# Substitutions in an antibody against thymidylate kinase

The target was thymidylate kinase from Actinomycetes.

Target sequence: MGQLIAIEGVDGAGKRTLTAALTKRCGKQGLSVATLDFPRYGRSVYADLAAESLTGGHGDVVSSAYAMGLLFALDRRSALGEIAELIAANDLVILDRWVASNAAYGAARLHQDGDGDMARWVDELEYQRFGLPHPDWQVFLNVSPELAQQRARHREERESARTRDTYERDADLQSRVSAAYADLAQRNWGGPWVITDGGDPDALAERLLRRV

Starting antibody Fv, with heavy (HC) and light (LC) chains each numbered sequentially: VH: EVKLHQSGAELVNPGASVKISCKAPGYIYTNLLLEWVKQRPGHGLEWIGEIIPNFGDTNYNEKFKDKATFTADTSSNTAYMQLSSLTSDDSAVYYCAKFANNYWGQGTTVTVSS VL: DIELTQSPSSMYASLGERVTITCKASQDIGNNLNWFQQKPGKSPKTLIYHTNKLADGVPSRFSGSGSGQDYSLIISSLEFEDMGIYYCLQYKQDSETFGGGTKLELK

Computed backbone of the complex, before any changes:
């Protein structure tokens, strides 16, 4: 049975680069790795509706943190079978975002911390009611929100068809999301956390693959 | 025994380019870390670099960064190494490999005419 | 770059003998060391990966050990088929380096 690891952080934090680095280190040790990104845009109607809402669709849905939270939660729930298969087939499964993303973004939208109503609601909905798996590790990729914003803006400029959504364009929200992630990590919300800036993937891999 | 399959031997002129292929079975291709190795006649092994085909991420030995270019085609489970601006020093056997899993290609001999 | 020095550069050994080949790194490489075997005219084979893990299909007479900067490949009882050249490789960071090789010949 493989380990399940979630990589968390604001857009532009470098989660793809960290995932590639972890995949490389595992490969050098002969371990198999599978990856899955959330939300599953183009693969899940729930993710697609959320994306449409974030770019102006579906009336006032985007104005409700709970409505958006439900869409993202249903996307994760609809992936349970796929994740179970990946865990059975691989030594490591890396999720680019998991349940904590909903807690961090929702809490930040509502100006709450990780002990607030939104984070409790996410835990009750996704972990308790839906029975989603807890990651063995949750990795917060902590870069300054300014650097993350700069990276996200450069992607938009390079990819003419790509526009930043409502969340990505709100610099104050991104700062609060980063703070919410740090708070969730400090509280061990949803399980154990590691905080990294991505600078030493070898040390990170050693820590994440250690069996206790 | 699972093996990586490489393209055949090449005889080329100085200054030309050559493209070596390395095909993996589909079941090992996902998140494959693939290494490229050079061995000149009568010499030891030299690491050229590596690629993770699904990510496209590459890493080159500094000695080869202007010589070798790695690419991959996920639809055919095939990785490629292109060697450019060939000289007699590039005459060697080239291997692709997944070291930890003991997957090695059969080698591709490149001969650059003098 | 991290340099690897293999010792000896060549050696003779008798069937059934315990053979030890060493690899010394210019700096601490942790567990990031592989051992390979190459017979004349053949592709290399992986013997040991990640310092001490036996690769698939490799006889249990092969083992690896070491830490820090000093590493050994051990053949507990030499067989005729073990003749060839042995290489270590370090992969501590993104830059990888092979050792110069150790040629093992039958006495």
């Amino acid at each position: 049975m493989g380990q399940l690891i979630a990589i968390e952080g604001v857009d532009g934090a470098g989660k793809r680069t960290l995932t590639a680095a972890l995949t490389k280190r595992c490969g050098k040790q002969g371990l198999s790795v599978a990856t899955l990104d959330f939300p599953r845009y183009g693969r899940s109607v729930y993710a697609d509706l959320a994306a449409e809402s974030l770019t102006g669709g579906h009336g006032d849905v985007v104005s409700s943190a709970y409505a958006m939270g439900l869409l993202f939660a249903l996307d994760r729930r609809s992936a349970l079978g796929e994740i179970a298969e990946l865990i059975a087939a691989n030594d490591l499964v890396i999720l680019d975002r998991w349940v904590a993303s909903n807690a961090a973004y929702g809490a930040a939208r509502l100006h709450q911390d990780g002990d607030g109503d939104m984070a409790r609601w996410v835990d009750e909905l996704e972990y308790q009611r839906f029975g989603l798996p807890h990651p063995d590790w949750q990795v917060f990729l902590n870069v300054s929100p300014e650097l993350a914003q700069q990276r996200a803006r450069h992607r938009e400029e390079r990819e003419s068809a790509r526009t930043r959504d409502t969340y990505e364009r709100d610099a104050d929200l991104q700062s609060r999301v980063s703070a919410a992630y740090a708070d969730l990590a400090q509280r061990n919300w949803g399980g154990p956390w590691v905080i990294t800036d991505g600078g030493d993937p070898d040390a990170l891999a050693e820590r994440l693959l250690r069996r206790v | 025994e699972v093996k990586l399959h490489q393209s055949g031997a090449e005889l080329v002129n100085p200054g030309a380019s050559v493209k070596i292929s390395c095909k993996a079975p589909g079941y090992i291709y996902t998140n494959l870390l693939l290494e490229w190795v050079k061995q000149r006649p009568g010499h030891g092994l030299e690491w050229i670099g590596e690629i993770i085909p699904n990510f496209g991420d590459t890493n080159y030995n500094e000695k080869f960064k202007d010589k070798a270019t790695f690419t991959a085609d996920t639809s055919s489970n095939t990785a490629y190494m292109q060697l450019s601006s060939l000289t007699s020093d590039d005459s060697a056997v080239y291997y692709c490999a997944k070291f930890a899993n003991n997957y090695w290609g059969q080698g591709t001999t490149v001969t650059v005419s003098s | 770059d991290i340099e690897l020095t293999q010792s000896p550069s060549s050696m003779y050994a008798s069937l059934g003998e315990r053979v030890t080949i060493t690899c010394k790194a210019s700096q601490d490489i942790g567990n990031n060391l592989n051992w390979f075997q190459q017979k004349p005219g053949k592709s290399p084979k992986t013997l040991i990966y990640h310092t001490n893990k036996l690769a698939d299909g490799v006889p249990s007479r092969f083992s690896g050990s070491g830490s820090g900067q000093d590493y050994s490949l051990i053949i507990s009882s030499l067989e005729f088929e073990d003749m060839g050249i042995y290489y270590c490789l370090q992969y501590k960071q993104d830059s990888e380096t092979f050792g110069g090789g150790t040629k093992l010949e039958l006495k």

All structures and binding outcomes here are computational predictions, and none has been measured.

## Tryptophan at HC 100 and histidine at LC 93

The first design put tryptophan in place of HC Ala100 and histidine in place of LC Gln93. It ranked lower than the starting antibody, which remained the template, the best design so far.

Alanine had rested against the target's Gln29. Tryptophan lay against Gly27 and Lys28 instead, hydrogen bonding to the lysine's backbone, while histidine only grazed the target. HC Leu33, HC Phe55 and LC His50 all lost some packing. The large ring may have displaced its neighbours, though neither substitution was tested alone.

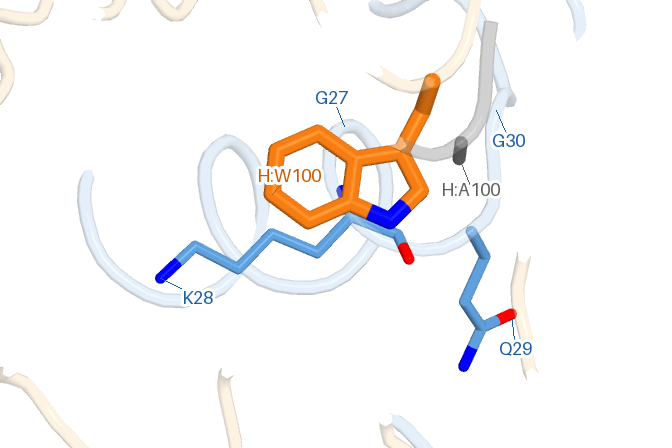
Tryptophan (orange, new) in place of HC Ala100 (gray, old), with target residues Gly27, Lys28, Gln29 and Gly30 in blue. The close-ups each come from a single predicted structure, whose polar contacts are dashed; the discussion ignores those that don't recur across predictions.

## Phenylalanine at HC 33

With phenylalanine in place of HC Leu33, the antibody was predicted to bind more weakly. Leucine, in CDR-H1, had fitted against Lys24, Gly27 and Lys28 on a target helix. The ring kept the lysines but lost Gly27. Glycine leaves the helix backbone exposed, and a branched side chain may follow that surface better than a flat ring. A new salt bridge from HC Glu35 to Lys28 did not rescue the design.

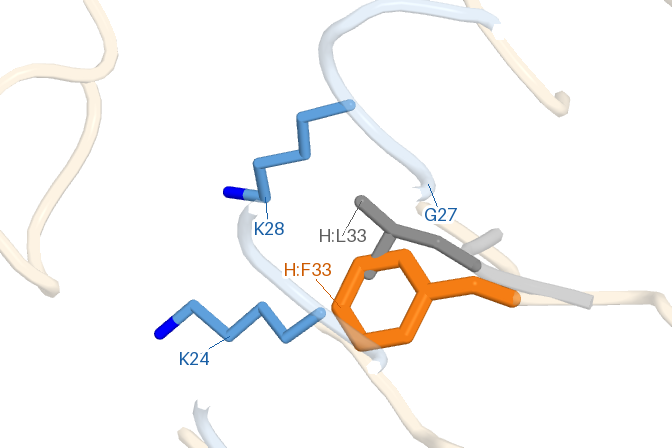
Phenylalanine in place of HC Leu33, beside target Lys24, Gly27 and Lys28.

## Serine at HC 100

Serine in place of HC Ala100 left the ranking about the same, and the template stayed. This CDR-H3 position gave up its packing on the target's Gln29, as did LC Tyr49, and serine merely brushed Gly27 and Gly30. The lost contacts apparently mattered little.

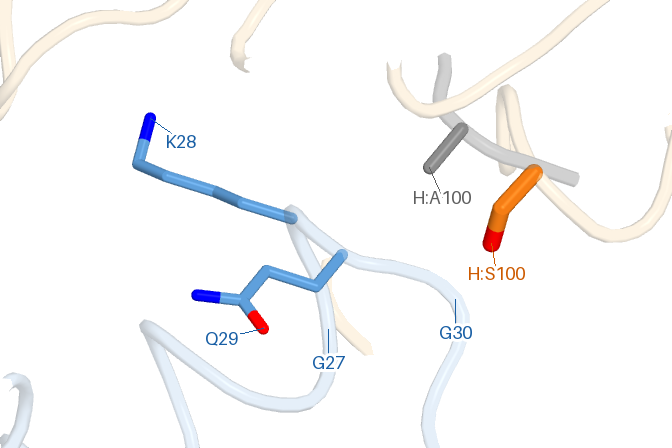
Serine in place of HC Ala100, with target Gly27 through Gly30.

## Glutamate at LC 94

Glutamate in place of LC Asp94 came out level in the prediction and was not kept. The longer acid preserved the salt bridge from CDR-L3 to the target's Lys24, but sat near the negatively charged Asp202. Extra reach seemed to offer little between opposite charges.

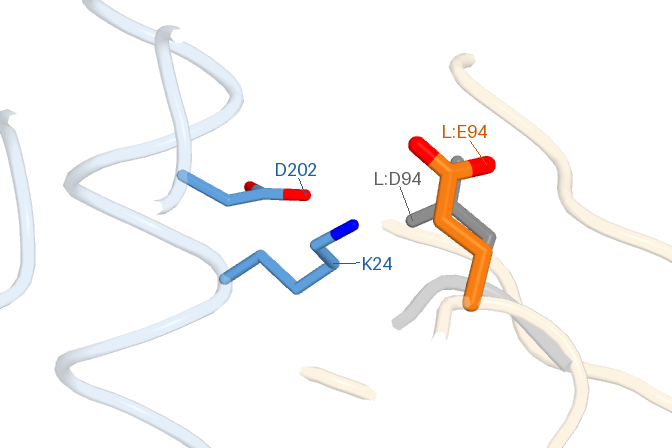
Glutamate in place of LC Asp94, with target Lys24 and Asp202.

## Aspartate at LC 32 and LC 96

This design placed aspartate at both LC Asn32 and LC Glu96. It was predicted to bind more tightly and became the template.

In CDR-L1, asparagine's hydrogen bond to the target's Arg25 became a salt bridge, although the new acid also lay near Glu206. The shorter LC Asp96 kept its bridge to Lys28. Further bridges formed from HC Glu35 to Lys28 and from LC Lys92 to Glu206, while HC Phe55 lost Ala20 and LC Tyr91 lost its backbone hydrogen bond to Arg25. Better charge pairing with this basic helix plausibly explained the gain, but the credit belonged to the pair.

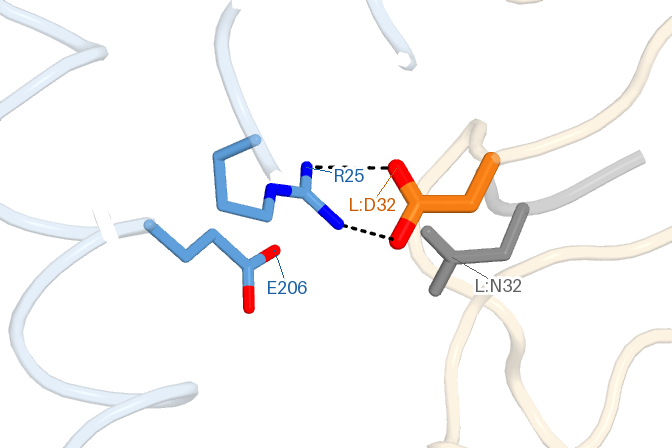
Aspartate in place of LC Asn32, with target Arg25 and Glu206.

## Isoleucine at HC 55

Isoleucine in place of HC Phe55 ranked about level with the new template and was set aside. In CDR-H2, phenylalanine had covered the target's Arg16, Thr19 and Thr23 and made a backbone hydrogen bond to Arg16. Isoleucine retained only Thr23, while HC Asp57 settled against Ala20. A smaller hydrophobic side chain evidently sufficed.

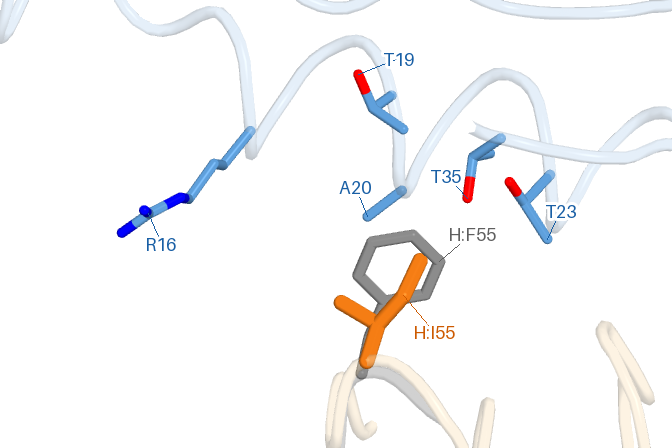
Isoleucine in place of HC Phe55, with target Arg16, Thr19, Ala20, Thr23 and Thr35.

## Leucine at HC 31 and glycine at LC 96

Combining leucine in place of HC Asn31 with glycine in place of LC Asp96 gave a design that came out behind in the prediction. Asparagine had hydrogen bonded to the backbone of Val33 in a target strand, and aspartate had paired with Lys28. Neither replacement could make those bonds or held a steady contact. HC Glu50 gained a bridge to Lys24, apparently too little to compensate.

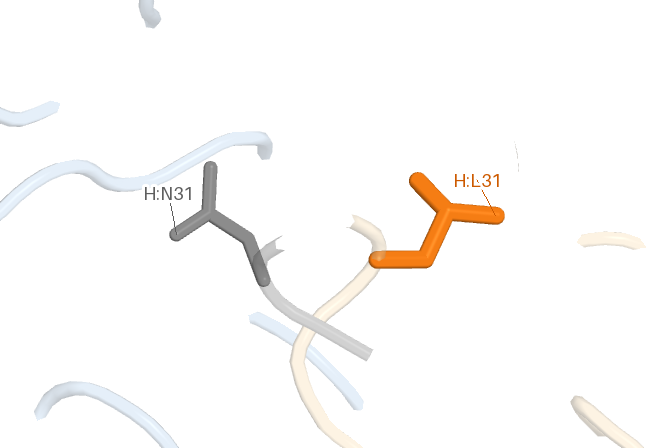
Leucine in place of HC Asn31, with the old binder laid onto the new pose and no target residue close enough to draw.

## Aspartate at LC 91

The design with aspartate in place of LC Tyr91 ranked lower. Like tyrosine, aspartate lay against the target's Lys28, and it added a backbone hydrogen bond. However, HC Glu35 and HC Glu50 both lost their bridges to that lysine, with Glu50 turning to Lys24. Swapping the ring for yet another acid may have upset an already acidic pocket.

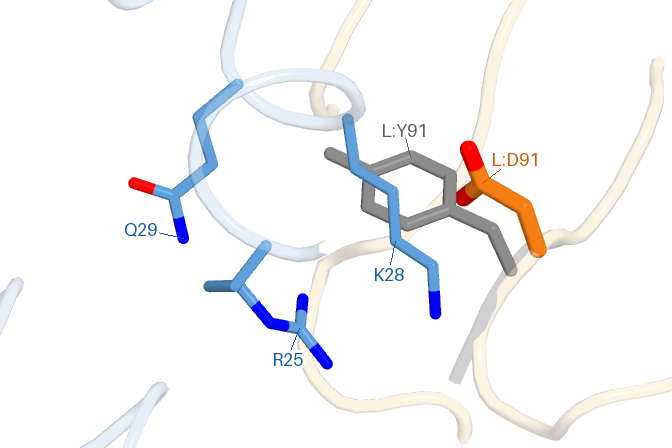
Aspartate in place of LC Tyr91, with target Arg25, Lys28 and Gln29.

## Asparagine at LC 50 and leucine at LC 94

Asparagine in place of LC His50, together with leucine in place of LC Asp94, made little difference to predicted binding, so the template stood. Asparagine scarcely reached the target's Gln29, where histidine had packed. Leucine gave up the Lys24 bridge but rested against Asp202 without aspartate's repulsion. These effects may have cancelled, or each may have been small.

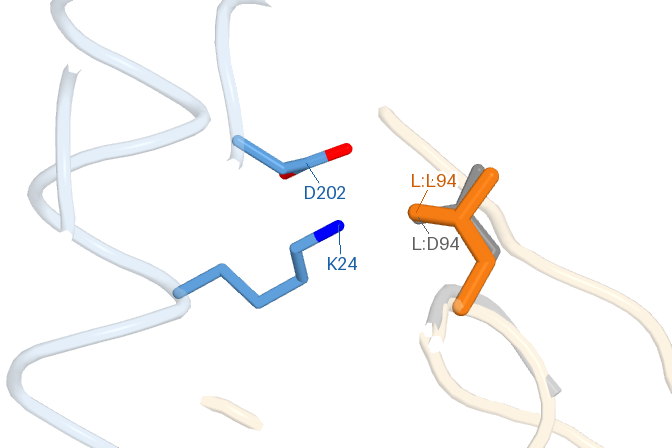
Leucine in place of LC Asp94, with target Lys24 and Asp202.

## Phenylalanine at HC 31 and LC 91

Phenylalanine in place of both HC Asn31 and LC Tyr91 ranked about the same and was not adopted. The LC ring still lay against the target's Lys28, suggesting that tyrosine's hydroxyl was dispensable. HC 31 lost its hold on Val33, while HC Phe55 gained Ala20 and LC Tyr49 gained Gly30. Losing Val33 was tolerable here, hinting that the earlier leucine and glycine pair had suffered mainly from removing LC Asp96.

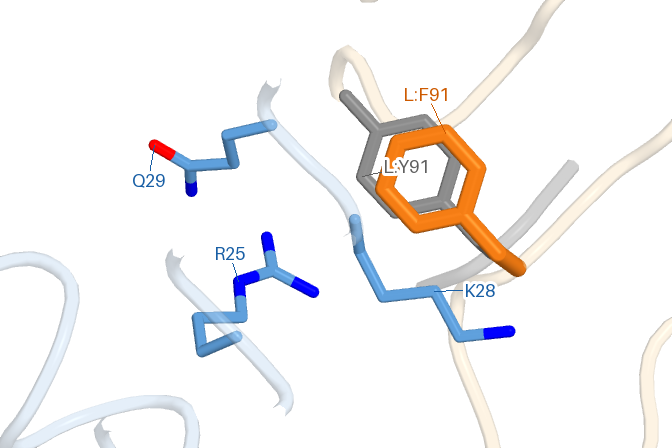
Phenylalanine in place of LC Tyr91, with target Arg25, Lys28 and Gln29.

## Histidine at HC 55 and tyrosine at LC 96

Predicted binding was far weaker with histidine in place of HC Phe55 and tyrosine in place of LC Asp96. Histidine only skimmed the target's Arg16 and left the threonines uncovered. Tyrosine touched Lys28 but could not pair with its charge. HC Glu35 and HC Glu50 also lost that lysine, and LC Lys92 lost Glu206. The collapse of this charge network probably mattered, though histidine's share was unknown.

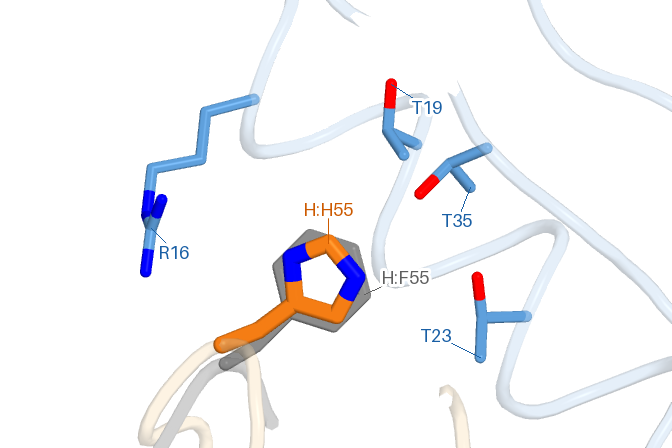
Histidine in place of HC Phe55, with target Arg16, Thr19, Thr23 and Thr35.

## Phenylalanine at HC 33 on the updated template

Phenylalanine in place of HC Leu33, now alongside LC Asp32 and LC Asp96, again ranked lower. As before, the ring kept the target's Lys24 and Lys28 but missed Gly27, supporting the idea of a poorer fit.

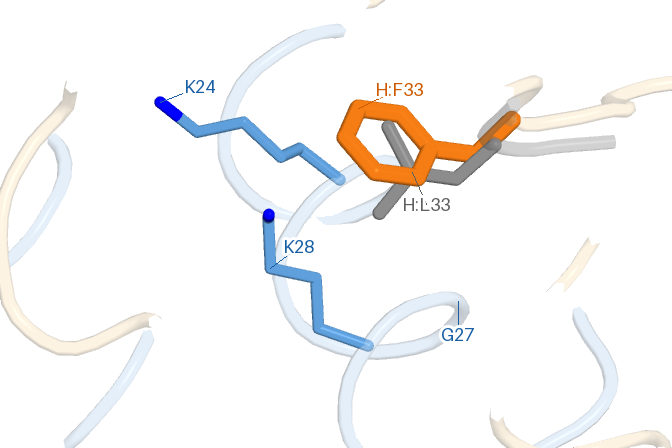
Phenylalanine in place of HC Leu33, with target Lys24, Gly27 and Lys28.

## Tyrosine at HC 33 and serine at HC 55

Tyrosine in place of HC Leu33, paired with serine in place of HC Phe55, came out behind in the prediction. Tyrosine reached the target's Gly27 and Lys28 but lost Lys24, as did HC Ile52, although HC Glu50 gained a bridge there. Little serine hardly met Arg16. Either substitution could have hurt, but neither ring tried at HC 33 matched leucine's coverage.

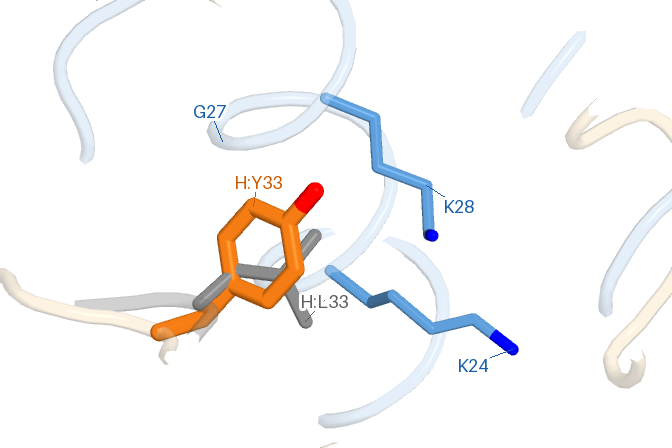
Tyrosine in place of HC Leu33, with target Lys24, Gly27 and Lys28.

## Leucine at HC 52

With leucine in place of HC Ile52, the antibody was predicted to bind more tightly, and the substitution was kept. This CDR-H2 residue held on to the target's Lys24 and traded Thr23 for Ala20. HC Phe55 also regained Ala20, and LC Tyr49 reached Gly30. Leucine branches farther from the backbone than isoleucine, which may have seated it better against the small, nonpolar alanine.

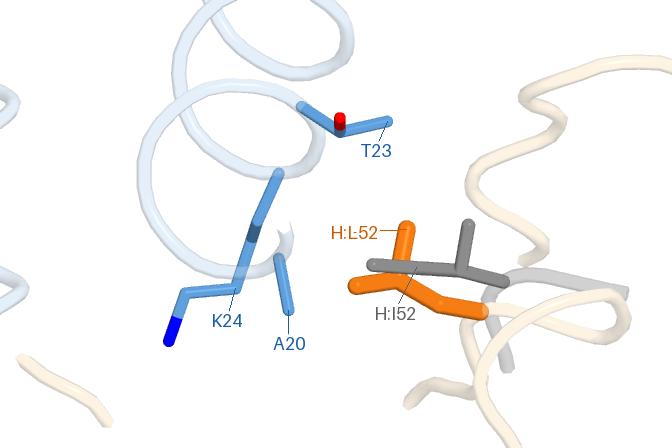
Leucine in place of HC Ile52, with target Ala20, Thr23 and Lys24.

## What this target wants from a binder

The best design carried HC Leu52, LC Asp32 and LC Asp96. It ranked higher than the start, with a confidently predicted interface.

Final sequences: VH: EVKLHQSGAELVNPGASVKISCKAPGYIYTNLLLEWVKQRPGHGLEWIGEILPNFGDTNYNEKFKDKATFTADTSSNTAYMQLSSLTSDDSAVYYCAKFANNYWGQGTTVTVSS VL: DIELTQSPSSMYASLGERVTITCKASQDIGNDLNWFQQKPGKSPKTLIYHTNKLADGVPSRFSGSGSGQDYSLIISSLEFEDMGIYYCLQYKQDSDTFGGGTKLELK

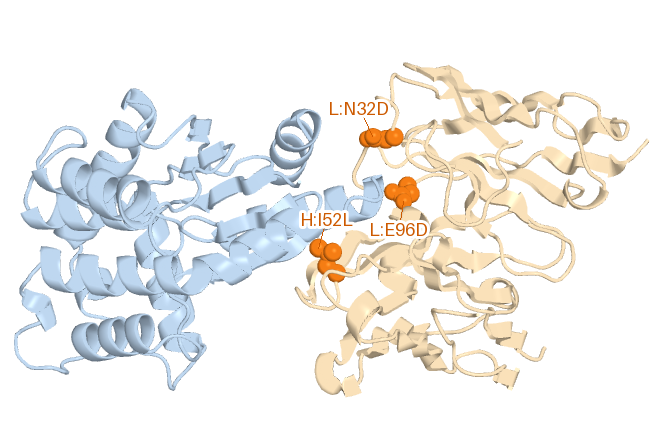
The final complex, with the target pale blue, the binder pale orange and side chains that differ from the start as orange spheres.

The predictions favored acids facing the target's basic helix. HC Glu35, HC Glu50 and LC Asp96 surrounded Lys28, with an aromatic ring at LC 91 alongside. LC Asp32 met Arg25 and HC Asp57 met Arg16, while LC Lys92 answered the acidic Glu206.

For packing, they favored leucine at HC 33 over Lys24, Gly27 and Lys28, leucine at HC 52 over Ala20 and Lys24, and a hydrophobic residue at HC 55 near Thr23. HC 31, LC 50 and LC 94 appeared more forgiving, and HC 100 accepted either alanine or serine.

They argued against rings at HC 33 and an acid at LC 91. On the evidence of paired substitutions only, they also discouraged removing the LC 96 acid, putting polar residues at HC 55 or adding bulk at HC 100.